The target is the protein component of bacterial ribonuclease P.

Target sequence: MLVLSLEADSASSTVLLALPRNCRLLKPGDFRRVFSSGKRSADVYFTVLARNNGLGRARLGLAISKKRCRRAVDRNHLKRLIRESFRESQTLLSGMDIVVLNKRFIPETRNRRYFVSLSKHWRVLIEKCGQSSPF

Starting binder: QDEEKELKLANKIVGEIEIDIEDDNEETLFEYAAIFANQKLKEVEDEEDKKKYKSFLKLYKKRLKQ

Predicted complex (target, then binder):
């Protein structure tokens, strides 16, 4: 009770900025398996890798290059957008481990373009990983 | 000396990338460095850049055999 009362706003902000631990790739082995055997989808904004994980949930790992996006504010913005898009599609991505890598940062890109890009990547990878092919 | 060089190179490789990690210890650092070095070798076409990643991977593989 006391902890919830004192840190309610901080705890809410932390949860909104970060996914639950069981929905994140946090261990090197998780990243290794996706990099070594994952299916790939890429455009001018992102490279996205995904593999089936044998779990009843989707998991997300972020690998954000500082050379491709030099300002921390921009990297944090990208991370937030990716997590939001992932969260919105989490049910469709169930059973997949996913790593998102950024491409060279393009200034003044509207958020909608990032969301459209990520949504397309999710659909491509669902098909490539053999989940379902709606015909 | 070799350990210091390996650690310095691992820090350089991982320091190029922001990732969410559970633990930030030396063993985890080397594992991530190896993972990203392998990924970079798939993407990088510049032979000079490849040398850094190949050099680190040789050191890392020796470490695993110990």
């Amino acid at each position: 009770m006391l902890v919830l009362s004192l840190e309610a706003d901080s705890a809410s902000s932390t949860v909104l900025l970060a996914l639950p631990r069981n929905c994140r790739l946090l261990k090197p082995g998780d990243f290794r398996r996706v990099f070594s055997s994952g299916k790939r989808s890429a455009d001018v904004y992102f490279t996205v890798l995904a593999r089936n994980n044998g779990l009843g949930r989707a998991r997300l790992g972020l690998a954000i290059s500082k050379k491709r996006c030099r300002r921390a504010v921009d990297r944090n913005h990208l991370k937030r957008l990716i997590r939001e898009s992932f969260r919105e599609s989490q049910t469709l991505l169930s059973g997949m481990d996913i790593v998102v890598l950024n491409k060279r940062f393009i200034p003044e890109t509207r958020n909608r373009r990032y969301f459209v890009s990520l949504s397309k990547h999710w659909r491509v990878l669902i098909e490539k990983c053999g989940q379902s092919s709606p015909f | 000396q070799d350990e210091e060089k390996e650690l310095k190179l691992a820090n350089k490789i991982v320091g190029e990338i922001e990732i969410d990690i559970e633990d930030d210890n030396e063993e985890t650092l080397f594992e991530y460095a190896a993972i990203f070095a392998n990924q970079k070798l798939k993407e990088v076409e510049d032979e000079e850049d490849k040398k850094k990643y190949k050099s680190f991977l040789k050191l890392y593989k020796k470490r695993l055999k110990q």

All structures and effects here were computed, not measured, and each ranking reflects how favorable a predicted interface looked.

## Trial 1: E16→L/I17→T

Binder E16, at the end of helix 1, shared a backbone hydrogen bond with target K66, and I17, in the following loop, rested against target A63. With E16→L/I17→T the design ranked far lower than the start, which remained the reference, the best design so far. The variant could not be placed reliably on the target. Polar threonine may have suited the A63 contact poorly, but the substitutions were not tested separately.

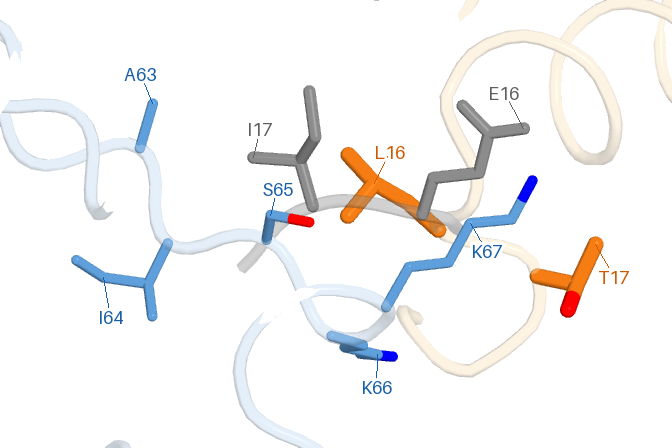
E16→L/I17→T laid onto the earlier pose near target A63, I64, S65, K66 and K67, with old side chains gray, new ones orange and target residues blue. Each close-up shows one of several predicted models, with close polar atoms joined by dashes; some don't hold up in repeat predictions, and the text doesn't count them.

## Trial 2: Q39→F

Q39→F replaced a glutamine on binder helix 2 that lay against target F35. The variant ranked higher and became the reference. The new ring kept that contact and also reached target L49 and L101. These residues form a hydrophobic patch, which a phenyl ring probably covered better than a polar amide could.

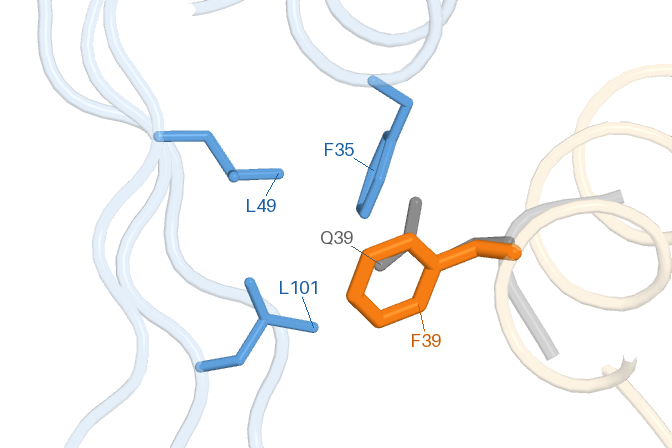
Q39→F with target F35, L49 and L101.

## Trial 3: I21→L/E22→Y

In the binder loop, I21 only grazed target L26, whereas E22 lay against R21 and L26, with a salt bridge to the former and a backbone hydrogen bond to the latter. I21→L/E22→Y ranked far lower and was dropped. The leucine found no consistent partner, and the tyrosine merely brushed L26. Losing the glutamate's hold on the target is the likelier cause.

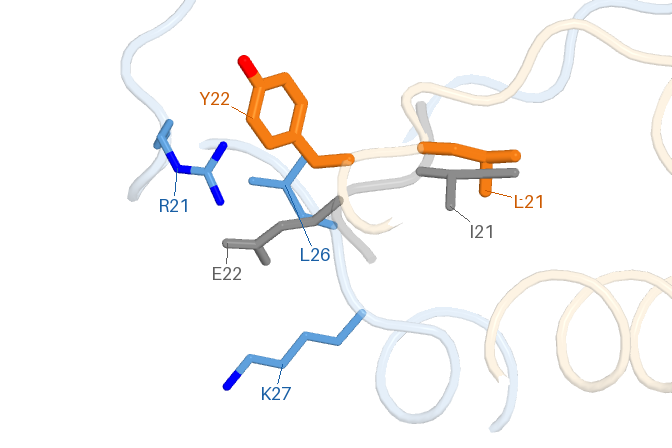
I21→L/E22→Y beside target R21, L26 and K27.

## Trial 4: Y32→Q/I35→V

Y32→Q/I35→V shrank two side chains on helix 2. Binder Y32 had touched target P28 and F31 and hydrogen-bonded to the L26 backbone, while binder I35 sat among target P28, R32 and F35. The result ranked lower than the reference. Glutamine retained only P28, although valine kept the isoleucine's partners and added F31, and binder I21 gained contacts with target K27, P28 and F31. That pattern suggests the missing aromatic ring was the main cost.

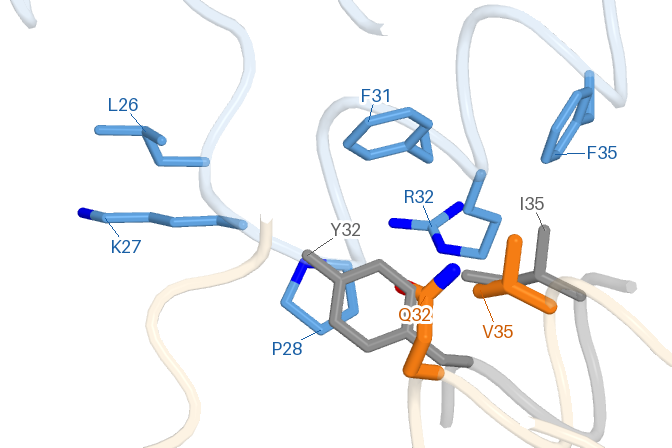
Y32→Q/I35→V with target L26, K27, P28, F31, R32 and F35.

## Trial 5: I35→A

I35→A trimmed the binder side chain lying against target P28, R32 and F35 to a methyl group. This design ranked lower, so isoleucine stayed. Alanine still met R32 and F35 but no longer reached P28, and the salt bridge from binder E31 to target R32 disappeared. A methyl was probably too small to fill the space.

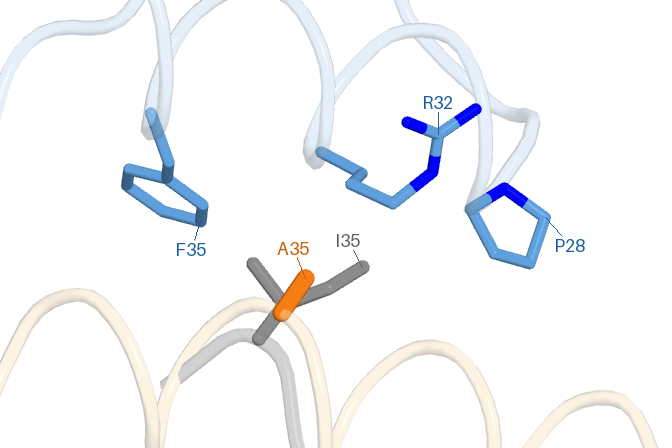
I35→A facing target P28, R32 and F35.

## Trial 6: E22→V/I35→E

E22→V/I35→E removed the loop acid that engaged target R21 and L26, and put an acid where helix 2 met target P28, R32 and F35. The pair ranked far lower, and the prediction gave no trustworthy binding arrangement. Either a broken salt bridge or a charge in a largely nonpolar contact could account for this.

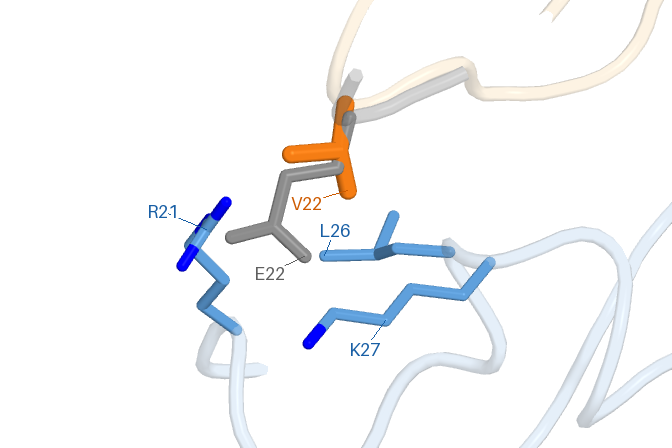
E22→V near target R21, L26 and K27.

## Trial 7: Y32→W

Y32→W enlarged the binder ring that touched target P28 and F31, removing the hydroxyl of a residue hydrogen-bonded to the L26 backbone. It ranked higher and joined F39 in the reference. Tryptophan lacked that hydrogen bond but spread across target L26, K27, P28 and F31. Nearby, binder I19 shifted from target F31 to A63, and binder T28 left target P28. The broader indole surface apparently outweighed these losses.

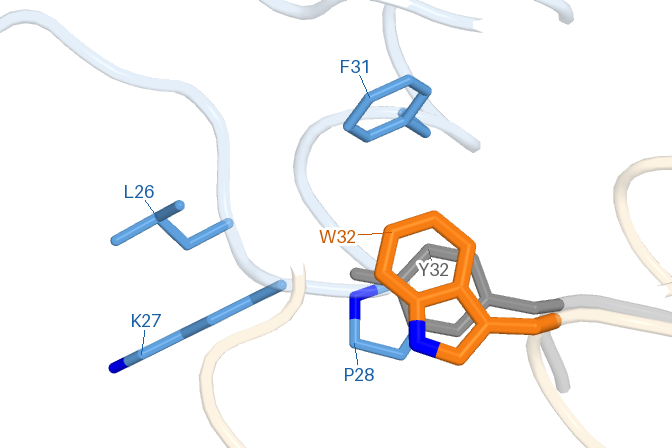
Y32→W against target L26, K27, P28 and F31.

## Trial 8: I35→A alongside W32

I35→A was repeated on the new reference, where the isoleucine still contacted target P28, R32 and F35. This time the design ranked far lower. Alanine held on to target R32 alone, losing F35 as well as P28. The more complete loss of nonpolar contact may explain the larger drop than in trial 5, and the comparison shows that a substitution's cost can depend on its neighbors.

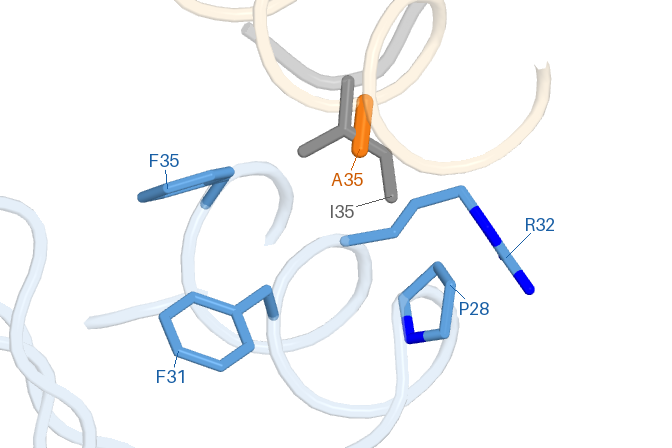
I35→A with target P28, F31, R32 and F35.

## Trial 9: G15→E/E18→L/E43→D/D49→N

Binder E18, in the loop, formed salt bridges with target R75 and K79, leaned on K66 and paired its backbone with I64. Binder G15 on helix 1 hydrogen-bonded to target K66, E43 on helix 2 paired with target R68, and D49 on helix 3 skimmed target K67. G15→E/E18→L/E43→D/D49→N ranked far lower.

Leucine kept the backbone bond but could form no salt bridges, and the other new residues made only glancing contact. Binder E22 also lost its backbone bond to target L26. Weaker charge pairing with this basic surface is a plausible cause, though no single substitution can be blamed.

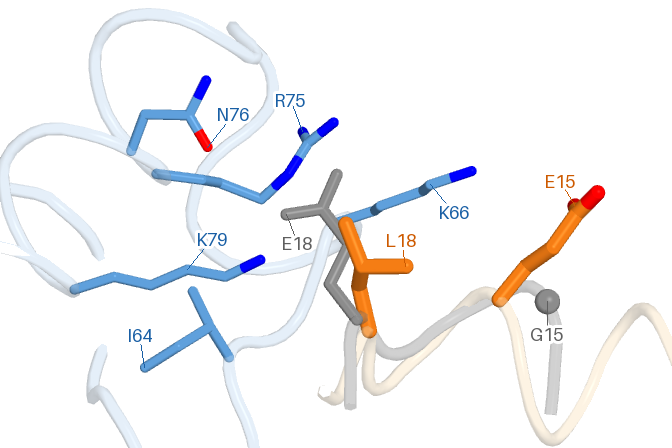
G15→E/E18→L with target I64, K66, R75, N76 and K79.

## Trial 10: I17→V/E18→I/D20→Y/E22→D

I17→V/E18→I/D20→Y/E22→D rewrote much of the binder loop. I17 had touched target A63, and the acids had paired with target R75 and K79 (E18), R83 (D20) and R21 (E22). The variant ranked far lower, with no dependable placement on the target. Stripping negative charge from a loop surrounded by basic residues probably contributed.

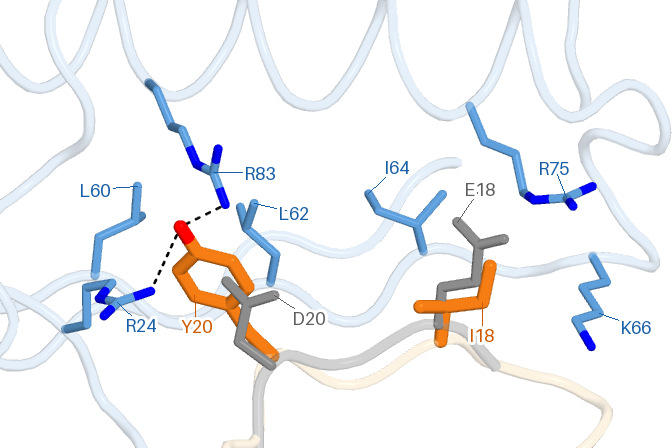
E18→I/D20→Y among target R24, L60, L62, I64, K66, R75 and R83.

## Trial 11: I21→W/E31→K

In the reference, binder I21 was in marginal contact with target L26, and binder E31 on helix 2 rested on target P28. I21→W/E31→K ranked higher, and both substitutions were carried forward. The new residues made the same contacts as the old, so their own interactions do not explain the gain. The effect may have been indirect, since binder D20 gained a salt bridge to target R24, while binder E22 and T28 settled against target L26 and P28, respectively.

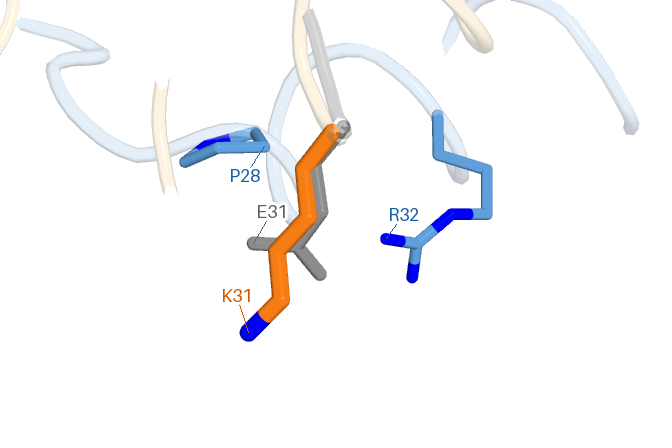
E31→K beside target P28 and R32.

## Trial 12: E18→Y

E18→Y changed only the loop glutamate that paired with target R75 and K79, touched K66 and bonded to the I64 backbone. The ranking came out far lower. Tyrosine preserved the backbone bond, contacted target L62, I64 and K79, and hydrogen-bonded to R83, but the salt bridges were gone. This isolated substitution suggests that negative charge mattered more here than added contact surface.

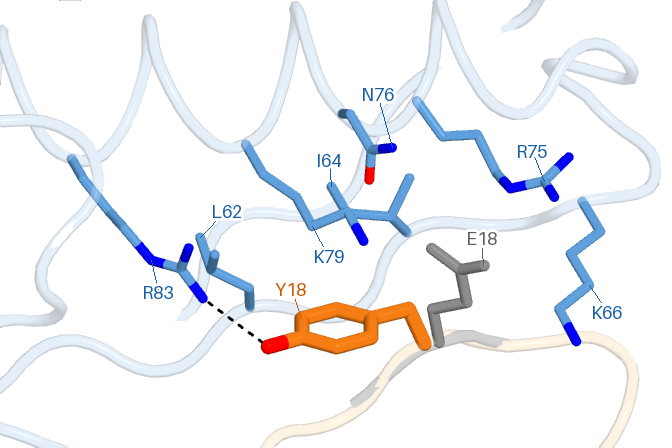
E18→Y with target L62, I64, K66, R75, N76, K79 and R83.

## Trial 13: W32→V

Binder W32 covered target L26, K27, P28 and F31, and W32→V swapped it for a small branched residue. The design ranked far lower. Valine reached only P28, and binder G15, I17 and K31 lost their respective contacts with target K66, A63 and P28. Hydrophobic character alone was seemingly not enough, and the large ring may have helped seat the whole binder.

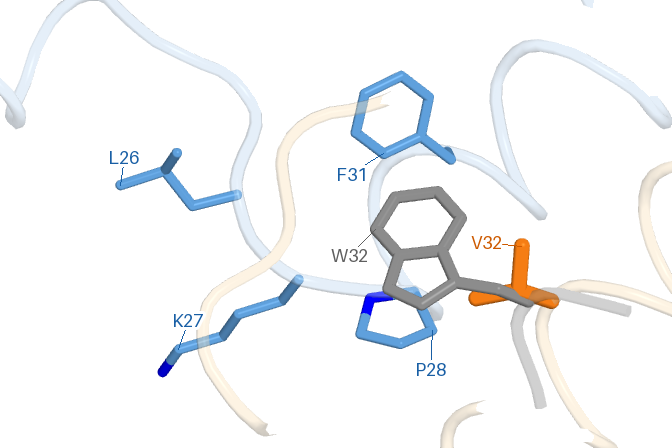
W32→V facing target L26, K27, P28 and F31.

## Trial 14: E22→R

E22→R reversed the charge of the loop residue that paired with target R21, lay along L26 and K27, and bonded to the L26 backbone. Against the reference, it ranked far lower. Arginine kept only a faint contact with L26. Binder W21 moved against target R24 and L26, but binder D20 lost its salt bridge to R24. Repulsion from this basic stretch probably displaced the loop.

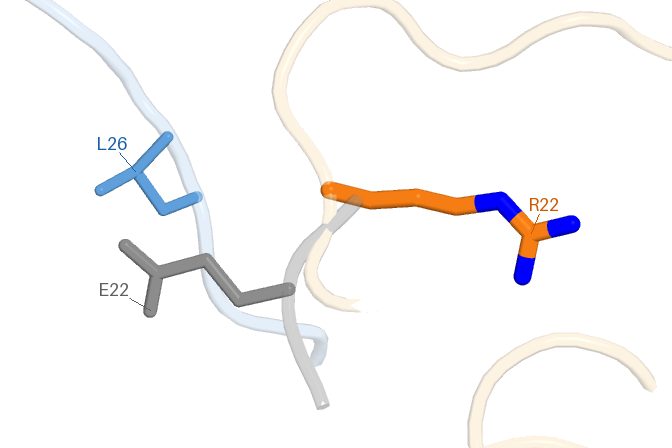
E22→R near target L26, with the old binder laid onto the new pose.

## Trial 15: E16→L/E18→R/I19→V/W32→A

Binder E16 and E18 made backbone bonds to target K66 and I64, with E18 also pairing with R75 and K79. Binder I19 touched target A63, and W32 covered the patch around target P28. E16→L/E18→R/I19→V/W32→A ranked far lower. The binder shifted, none of the new residues held a stable contact, and binder D20 and E22 lost their salt bridges to target R83 and R21. Removing both the acid at 18 and the ring at 32 was probably enough, given trials 12 and 13.

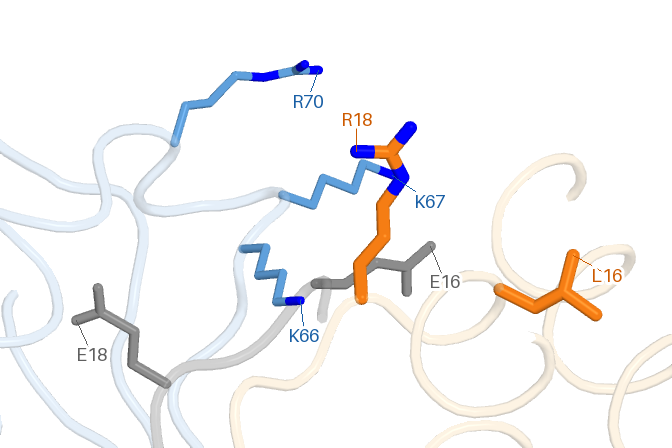
E16→L/E18→R near target K66, K67 and R70, with the old binder laid onto the new pose.

## Trial 16: E16→S/E18→D/D20→E/K40→F

E16→S/E18→D/D20→E/K40→F altered the residue backbone-bonded to target K66, the acid paired with target R75 and K79, the acid paired with target R24 and R83, and a helix 2 lysine near the like-charged target R68. The combination ranked higher and became the reference.

Binder S16 and D18 kept their backbone bonds, and D18 kept its salt bridges. Binder E20 gave up R83 but stayed paired with R24 and lay against R24 and L26. Binder F40 reached target L101, and binder E43 gained a salt bridge to target R40. Trading a repulsive charge for a hydrophobic contact while keeping the loop acidic is a reasonable explanation, but the individual contributions are unknown.

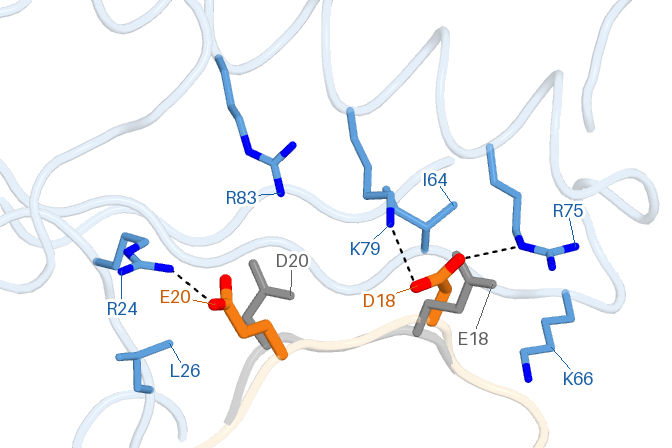
E18→D/D20→E with target R24, L26, I64, K66, R75, K79 and R83.

## Trial 17: E20→D/W32→V/E43→Y/D49→W

Binder E20, E43 and D49 formed salt bridges with target R24, R40 and K67, respectively, and W32 still spanned target L26, K27, P28 and F31. With E20→D/W32→V/E43→Y/D49→W, the design ranked far lower. Aspartate made only light contact, valine again met just P28, and the new aromatics lay against R40 and K67 without charge pairing. W32→V had caused a large drop by itself, so this says little about the other substitutions.

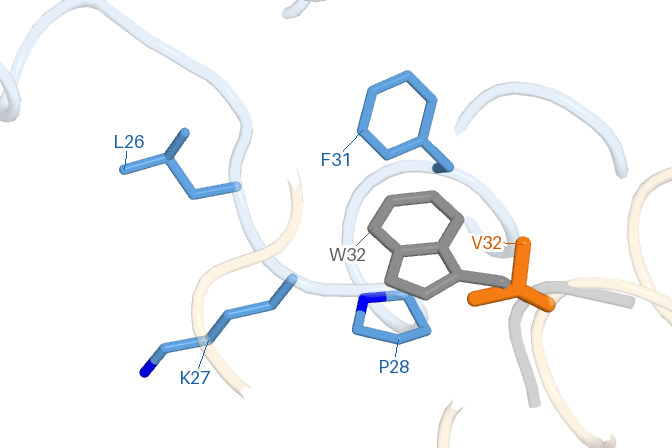
W32→V with target L26, K27, P28 and F31.

## Trial 18: S16→Q/E20→W

Binder S16 bonded to the target K66 backbone, while E20 paired with target R24 and touched L26. S16→Q/E20→W ranked lower and was not kept. Glutamine retained the backbone bond, and tryptophan contacted target L19, R24, L26, L60, L62 and R83. However, the R24 salt bridge vanished, binder D18 no longer nestled against target I64, and binder F40 left target L101. Those losses may have outweighed the larger footprint.

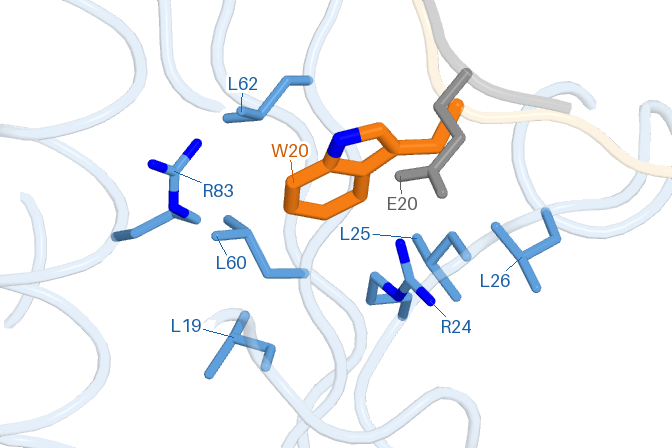
E20→W among target L19, R24, L25, L26, L60, L62 and R83.

## The final design and what the predictions favor

The best design was the one from trial 16, which ranked far higher than the start and had a confidently predicted interface. It carried E16→S/E18→D/D20→E/I21→W/E31→K/Y32→W/Q39→F/K40→F.

Final binder: QDEEKELKLANKIVGSIDIEWEDDNEETLFKWAAIFANFFLKEVEDEEDKKKYKSFLKLYKKRLKQ

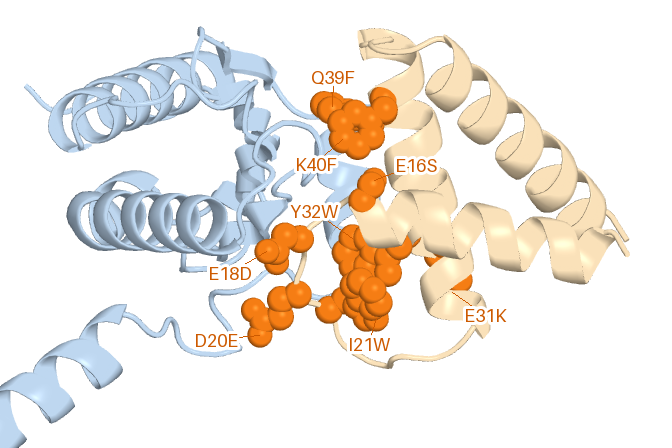
The final complex, with the target pale blue, the binder pale orange and side chains that differ from the start as orange spheres.

The predictions favor an acidic loop, held by backbone hydrogen bonds from binder positions 16, 18 and 22 to target K66, I64 and L26. They call for aspartate or glutamate at 18, facing target R75 and K79, and glutamate at 22, facing target R21. An acid at 20, near target R24, also appears preferred, although it was never changed alone.

On binder helix 2, they favor large nonpolar side chains: tryptophan at 32 over target L26, K27, P28 and F31, isoleucine at 35 against target P28, R32 and F35, and phenylalanine at 39 on target F35, L49 and L101. Binder F36 and F40 extend this face, but the former was never varied and the latter arrived with other substitutions.

For predicted binding, the changes to avoid are removing or reversing the loop's negative charges and putting small side chains at 32 or 35. Aromatic rings were favored where they met hydrophobic target surface, whereas every design that put one in place of a salt-bridging acid ranked lower.